# Fitting a two-helix minibinder to an archaeal YbjN domain

The binder covers a surface of helices, loops and a strand on a YbjN domain-containing protein from a Thermoprotei archaeon. Tyrosines and other hydrophobic side chains form much of this surface, with charged residues around them.

Target sequence: MSEGEYKGILEKITSYLNKLNVEYQLSAEKNQITIPFKFKVNDSVYTCRIFISWTKDWILCVAPLLSLSKFPPEVDREKFFKRLLLETYYLYEVTYGVTKGDTVVVHAETSTKALSFENFSTELKSVAYGAMHFVEKILPDFEKLSNIIF

Starting binder, 76 residues: SSKLSKETQFLVAFNSEYADEIKKAIKEIESILKNNGDLDDEVREYLEGKLEATKEMVEDLERLIAEVIEDDLAAQ

Folding the sequences together gives this model.
């Protein structure tokens, strides 16, 4: 990827975030943007970190939710993973996943060739909603998982 | 309202805009189900399940918006 193409994508992403009034941090490596997204569930305030990374071809929006390395042994992993697959299948534009590093995430990807404010905005909002939905609607069905969310 | 905090104003706008977009998606799914009586059973089941889940998303967003406003006003 040429330096000019990379910088052009960064300028578009930051322009879109500014238009949405989203506060963000550009990482020291300058290939990742971090959005601390706060929401309240019942009486607890959660901060979900949404990361945006890109190549010349793809933009990835991802929110890490919890690590499987800290998963309590008494919680049924099969039931939990089936629930994530079900939610991904039916929710509007919300996708859960597990990384090679055993992190549960909610994520969205866009081709840079299809990048628009509208597409970017929808994907960011879907990742933010997916994180809120995970904490508010999924975790209550699985005892002790709220203790290990990020 | 200009009396709501900047954080509350952001959350209201952010989630309201998403709810409005999702409402358009709901109308599209409803139109497909109404206008295509001979859909394959699996396709129909998928669209009906997606419609139900998507309606719940709107309800969740609208509740979140109301709670954020209520909490801000109570904190003043």
């Amino acid at each position: 990827m040429s330096e000019g193409e990379y910088k052009g994508i960064l300028e578009k992403i930051t322009s879109y975030l500014n238009k949405l009034n989203v506060e963000y941090q550009l990482s020291a490596e300058k290939n990742q943007i971090t959005i601390p997204f706060k929401f309240k569930v019942n009486d607890s305030v959660y901060t979900c970190r949404i990361f945006i990374s890109w190549t010349k071809d793809w933009i990835l929006c991802v929110a890490p939710l919890l690590s499987l390395s800290k998963f309590p042994p008494e919680v049924d992993r099969e039931k939990f993973f089936k629930r994530l697959l079900l939610e991904t299948y039916y929710l509007y534009e919300v996708t859960y996943g597990v990384t090679k590093g055993d992190t549960v995430v909610v994520h969205a990807e866009t081709s840079t060739k299809a990048l628009s404010f509208e597409n970017f905005s929808t994907e960011l909002k879907s990742v933010a909603y997916g994180a809120m939905h995970f904490v508010e609607k999924i975790l209550p069905d699985f005892e002790k998982l709220s203790n290990i969310i990020f | 309202s200009s009396k709501l905090s900047k954080e509350t104003q952001f959350l209201v706008a952010f989630n309201s805009e998403y709810a409005d977009e999702i409402k358009k998606a709901i109308k599209e799914i409803e139109s497909i189900l109404k206008n295509n009586g001979d859909l394959d059973d699996e396709v129909r089941e998928y669209l009906e399940g997606k419609l139900e889940a998507t309606k719940e998303m709107v309800e969740d967003l609208e509740r979140l918006i109301a709670e954020v406003i209520e909490d801000d006003l109570a904190a003043q």

All structures and binding effects here are computed estimates, untested by experiment. Each round makes replacements in the baseline, the best design so far, and is compared with it.

## The tyrosine patch and its surroundings

Round 1. Good or bad for binding: M57K/D60S?

Prediction: Very bad. In the binder's second helix, Met57 rests against target Leu91, Tyr92 and Tyr129, while Asp60 hydrogen-bonds to target Tyr129 and pairs with Lys137. The variant has no reliable placement, perhaps because it puts a charge in a hydrophobic patch while removing a salt bridge.

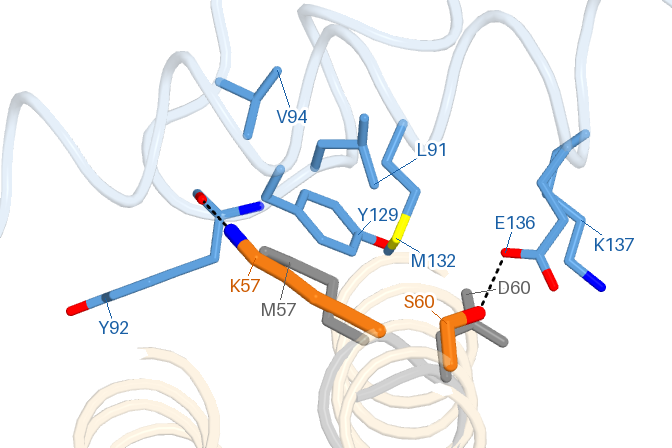
M57K/D60S near target Leu91, Tyr92, Tyr129 and Lys137, with old side chains gray, new ones orange and target residues blue. In every panel, a dashed line is a polar contact in that particular model; the description keeps to bonds found in a majority of the models.

Round 2. Might F10W/M57W be expected to bind more poorly?

Prediction: Yes, much more poorly. Phe10, in the binder's first helix, lies against target Asn21, Val22 and Phe37. Tryptophan keeps both positions hydrophobic, yet no dependable complex emerges. Its large ring may not fit one or both sites.

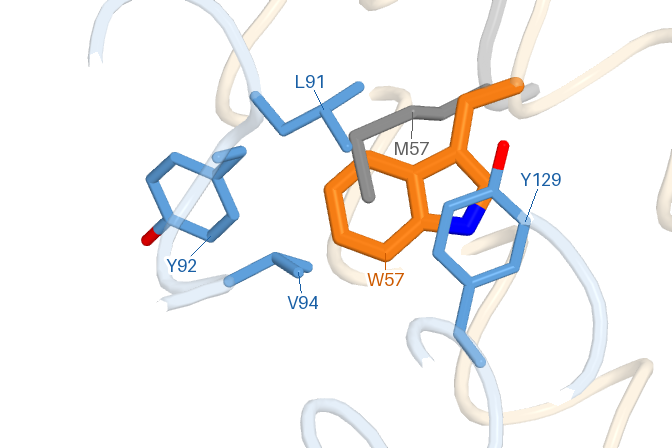
M57W beside target Leu91, Tyr92, Val94 and Tyr129.

Round 3. Would A25E/T54L be a gain or a loss?

Prediction: Neither, so the baseline stays. These binder positions, one on each helix, touch target Tyr92 before and after. They seem to have room for longer side chains without profiting from them.

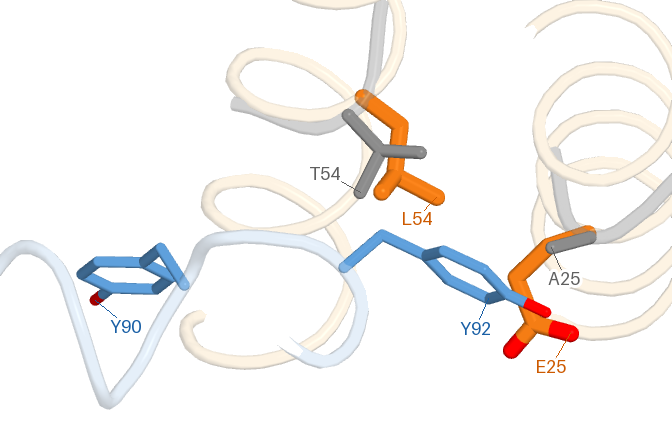
A25E/T54L with target Tyr90 and Tyr92.

Round 4. Should we expect Y18V/L61F to boost binding?

Prediction: No, expect a steep decline. Binder Tyr18 spans target Lys125, Ser126 and Tyr129, and binder Leu61 also meets Tyr129. The variant's position is uncertain. Valine may leave a gap that a ring on the other helix cannot fill.

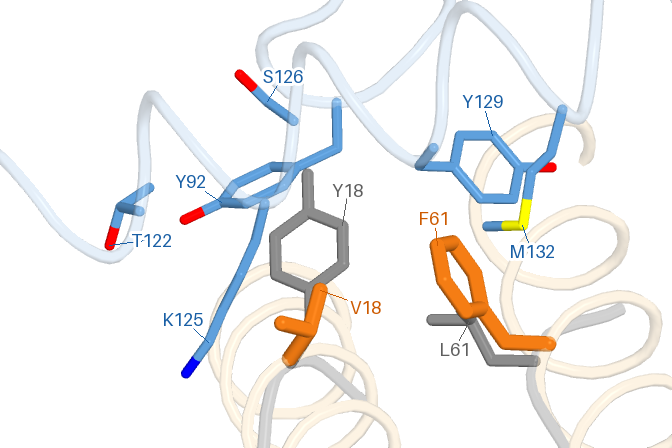
Y18V/L61F laid onto the baseline's pose, near target Lys125, Ser126 and Tyr129.

## The face shared by both helices

Round 5. Any binding penalty from F14Y/Y18L/G49M?

Prediction: Yes, a heavy one. Binder Phe14 nestles among target Phe37, Leu124, Lys125 and Ala128, whereas binder Gly49 only grazes target Tyr90. No trustworthy arrangement is found. Burying a hydroxyl at 14 or losing the ring at 18 could be responsible, though the methionine cannot be cleared.

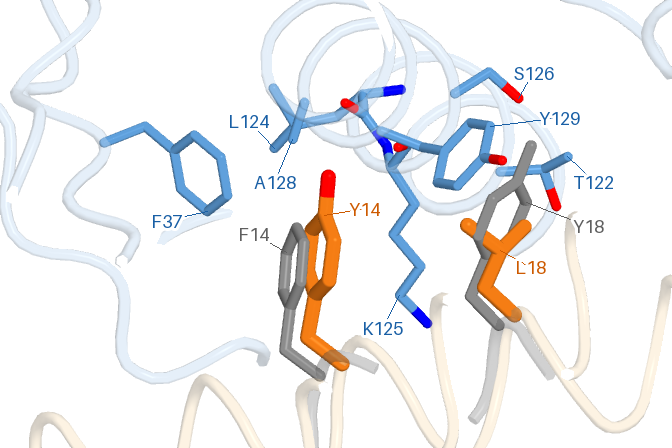
F14Y/Y18L among target Phe37, Leu124, Lys125, Ala128 and Tyr129.

Round 6. What's the binding verdict on F10H/E21Q/L61K?

Prediction: Unfavorable, with far weaker binding. Binder Glu21 hydrogen-bonds to target Thr122, which glutamine could in principle do too. The variant's placement is unresolved, and making the hydrophobic contacts at binder positions 10 and 61 polar seems the likelier cause.

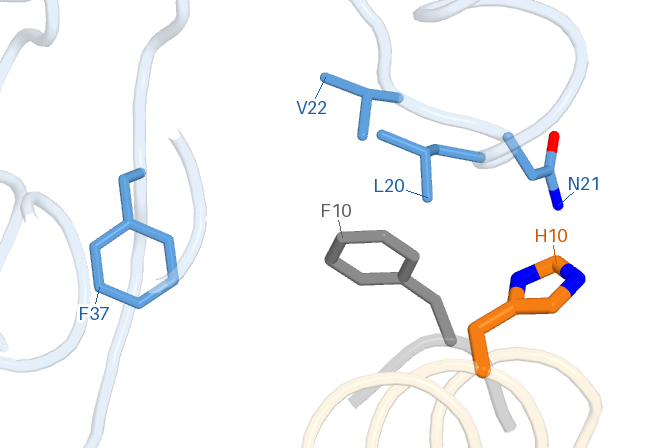
F10H near target Leu20, Asn21, Val22 and Phe37.

Round 7. Good or bad for binding: G49D/M57F?

Prediction: Very bad, with no convincing bound structure. Aspartate brings a negative charge beside target Tyr90, and a rigid ring takes the place of binder Met57. Lysine, tryptophan and phenylalanine at 57 all accompany losses, suggesting that the site suits a flexible, uncharged chain, although none is tested alone.

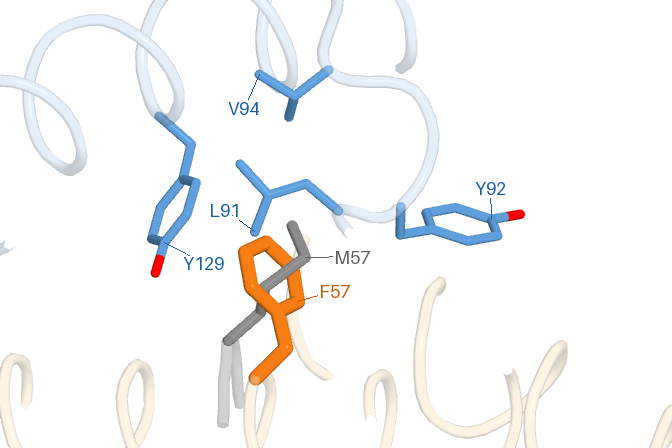
M57F against target Leu91, Tyr92, Val94 and Tyr129.

Round 8. Might F14I/K50E/L64A be expected to bind more poorly?

Prediction: Yes, far more poorly. Binder Lys50 hydrogen-bonds to the backbone of target Tyr90 and Leu91, and glutamate cannot donate such bonds. Binder positions 14 and 64 also shrink, the latter beside target Met132. Without a settled pose, these possible costs cannot be separated.

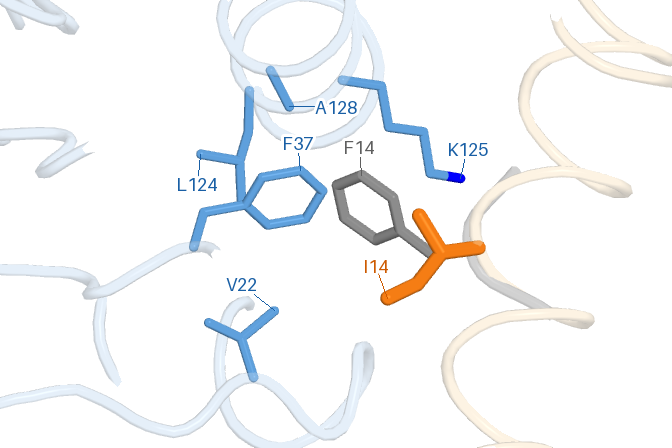
F14I laid onto the baseline's pose, near target Phe37, Leu124, Lys125 and Ala128.

## Along target Phe37 and Lys125

Round 9. Would L11Q be a gain or a loss?

Prediction: A gain, and this becomes the baseline. Binder Leu11 leans on target Phe37, while Gln11 instead hydrogen-bonds to the backbone of target Lys38. The benefit belongs to this single replacement, probably because an amide suits the strand's exposed polar groups.

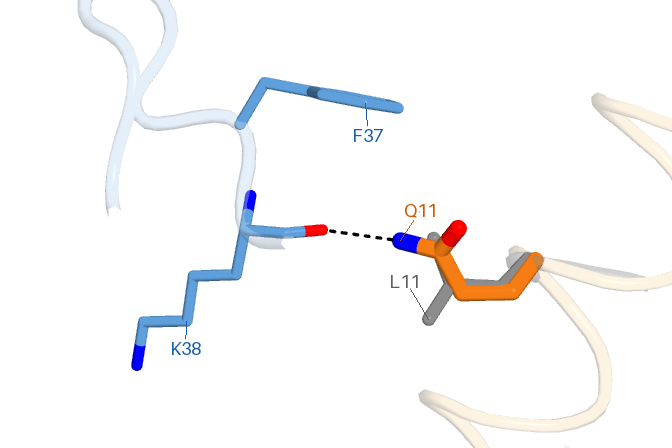
L11Q beside target Phe37 and Lys38.

Round 10. Should we expect F10Q/Y18K/Y46E to boost binding?

Prediction: No, expect a large decline. Binder Lys18 hydrogen-bonds to target Ser126, and binder Glu46 to target Tyr89, the ring that Tyr46 rests on in the baseline. However, Lys18 gives up target Lys125 and Tyr129, Gln10 scarcely reaches its target patch, and Gln11 shifts its bond to target Lys40. New hydrogen bonds apparently cannot repay the lost aromatic packing.

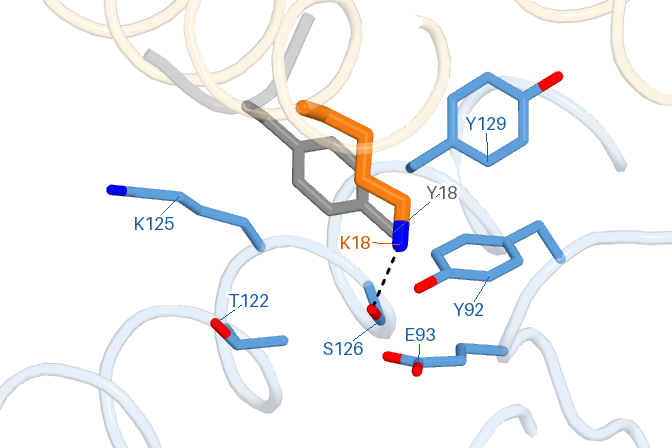
Y18K near target Tyr92, Lys125, Ser126 and Tyr129.

Round 11. Any binding penalty from F14L/Y18E/K50E?

Prediction: Yes, a severe one. Binder Glu18 might in principle pair with target Lys125, but no credible complex forms. The variant loses both central rings of the first helix along with Lys50's donor group, and any of these could matter.

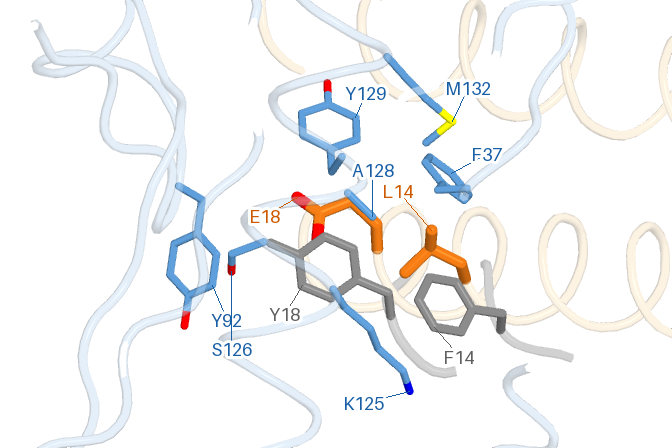
F14L/Y18E near target Phe37, Lys125, Ala128 and Tyr129.

Round 12. What's the binding verdict on E17P/L64E?

Prediction: Strongly unfavorable. Binder Glu17's salt bridge to target Lys125 disappears, and binder Tyr18 loses target Tyr129, possibly because proline distorts the helix. Binder Glu64 still touches target Met132, but brings a charge to a hydrophobic partner.

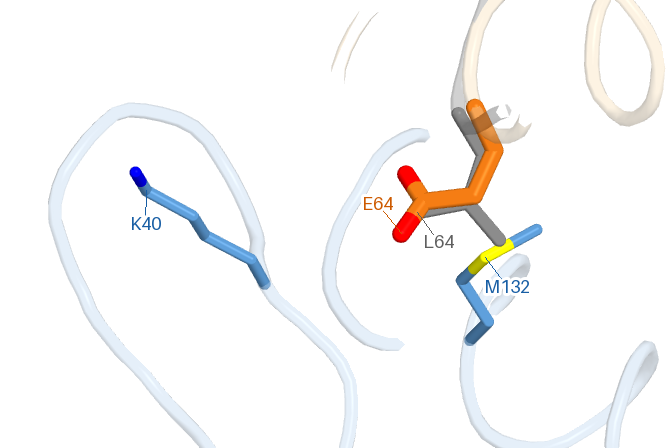
L64E with target Lys40 and Met132.

Round 13. Good or bad for binding: F10L/E17A?

Prediction: Very bad. Alanine suits a helix but cannot keep the salt bridge to target Lys125. Binder Leu10 retains only target Asn21, Phe14 slips off target Phe37 and Leu124, and Gln11 loses its backbone bond. This stretch of the binder appears to loosen as a whole.

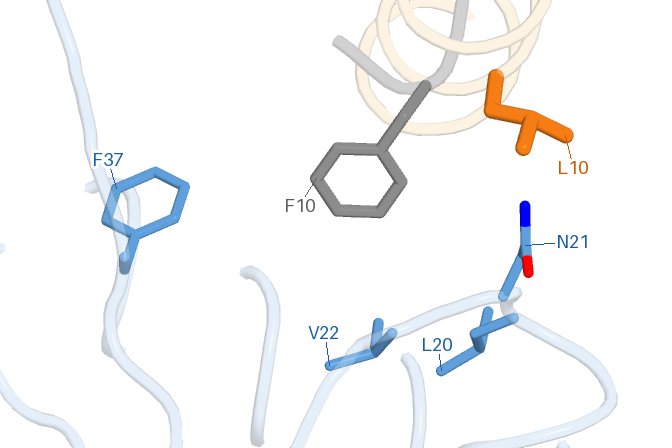
F10L beside target Leu20, Asn21, Val22 and Phe37.

Round 14. Might F14D/E17I be expected to bind more poorly?

Prediction: Yes, much more poorly. Binder Asp14 takes over the salt bridge to target Lys125, while Ile17 makes no lasting contact. The hydrophobic packing at 14 is gone, and binder Phe10 leaves its target patch too. Relocating the charge seems a poor trade for that packing.

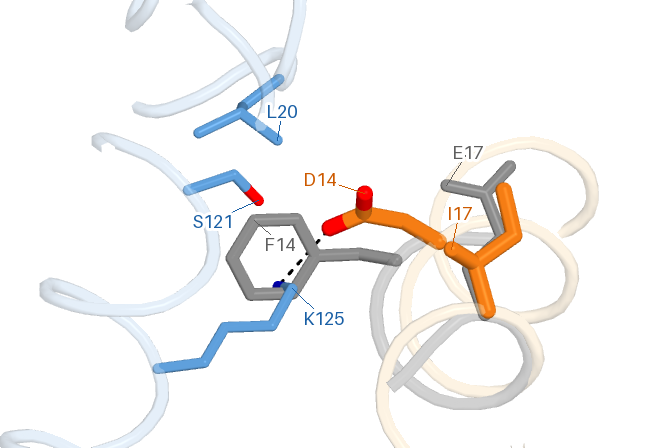
F14D/E17I with the old binder laid onto the new pose, near target Leu20, Ser121 and Lys125.

## Around target Met132 and Tyr90

Round 15. Would N15Y/Y18F/T54Q be a gain or a loss?

Prediction: A gain, and all three replacements enter the baseline. Binder Asn15 has no steady partner, but Tyr15 reaches target Met132. Phe18 keeps the old ring's contacts and adds target Tyr92, to which binder Glu21 now hydrogen-bonds. Gln54 stays against Tyr92. Broader packing plausibly outweighs the loss of Gln11's backbone bond, though no one replacement can take the credit.

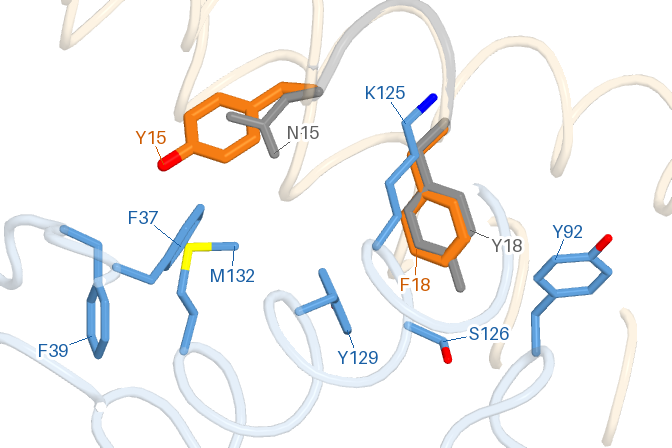
N15Y/Y18F near target Tyr92, Lys125, Tyr129 and Met132.

Round 16. Should we expect G49K/L64Y to boost binding?

Prediction: Yes, a boost is likely, and both replacements are kept. Binder Lys49 lies along target Tyr90, which glycine hardly reaches. Where binder Leu64 meets only target Met132, Tyr64 also covers Tyr129 and Glu136 and hydrogen-bonds to the latter. Binder Gln11 regains its bond, Tyr15 adds target Phe37, and Tyr46 adds target Tyr90. Either replacement may contribute by filling out the edge of the interface.

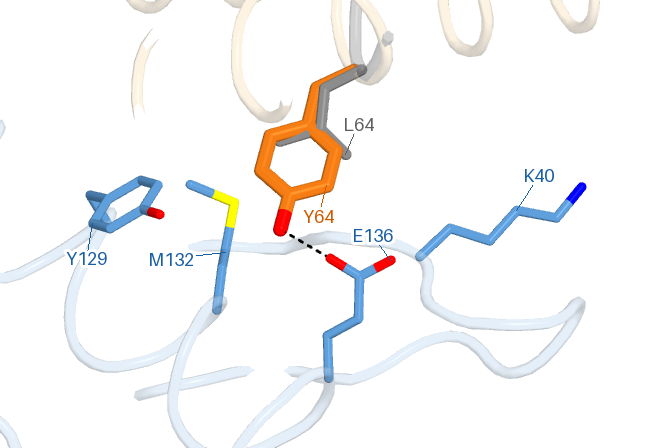
L64Y near target Tyr129, Met132 and Glu136.

Round 17. Any binding penalty from K49I?

Prediction: None, and no bonus either, so Lys49 stays. Isoleucine also rests on target Tyr90, suggesting that this contact does not depend on a positive charge.

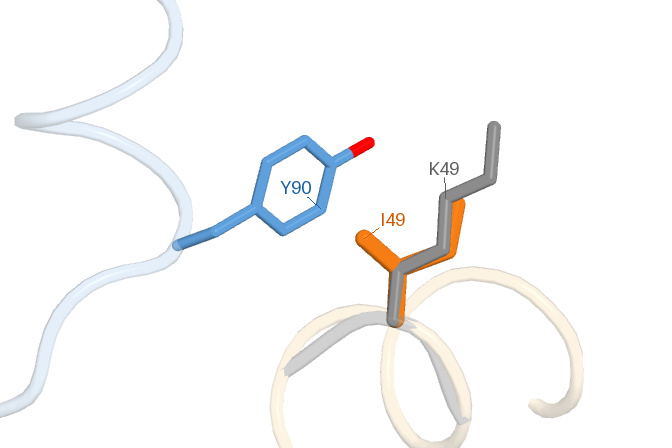
K49I against target Tyr90.

## What this target wants from a binder

The best design comes from round 16 and carries L11Q/N15Y/Y18F/G49K/T54Q/L64Y. It is predicted to bind far better than the start, with a confidently modeled interface.

Final binder: SSKLSKETQFQVAFYSEFADEIKKAIKEIESILKNNGDLDDEVREYLEKKLEAQKEMVEDLERYIAEVIEDDLAAQ

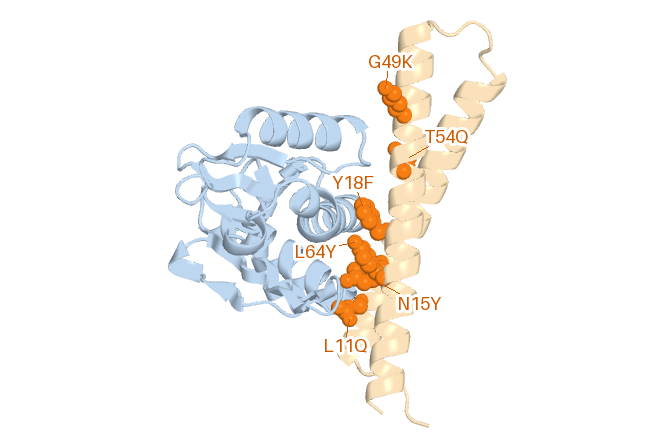
The final complex, with the target pale blue, the binder pale orange and side chains that differ from the start as orange spheres.

The predictions favor a hydrophobic center: binder Phe10 and Phe14 against target Phe37, an aromatic ring at 18 beside target Lys125 and Tyr129, and Met57 and Leu61 at the target's tyrosine patch. Around it, they favor keeping binder Glu17 for target Lys125, Lys50 as a donor to the target's loop backbone, and Asp60 for target Tyr129 and Lys137.

At the edges, the models prefer glutamine at binder position 11, near the target's strand, and designs with tyrosines at 15 and 64 covering target Met132. Binder positions 25, 49 and 54 appear more tolerant.

They disfavor shrinking or charging the central rings, placing bulky rings at 57, and putting proline in the first helix. Because most replacements come in combination, these preferences are inferences rather than separate tests of each position.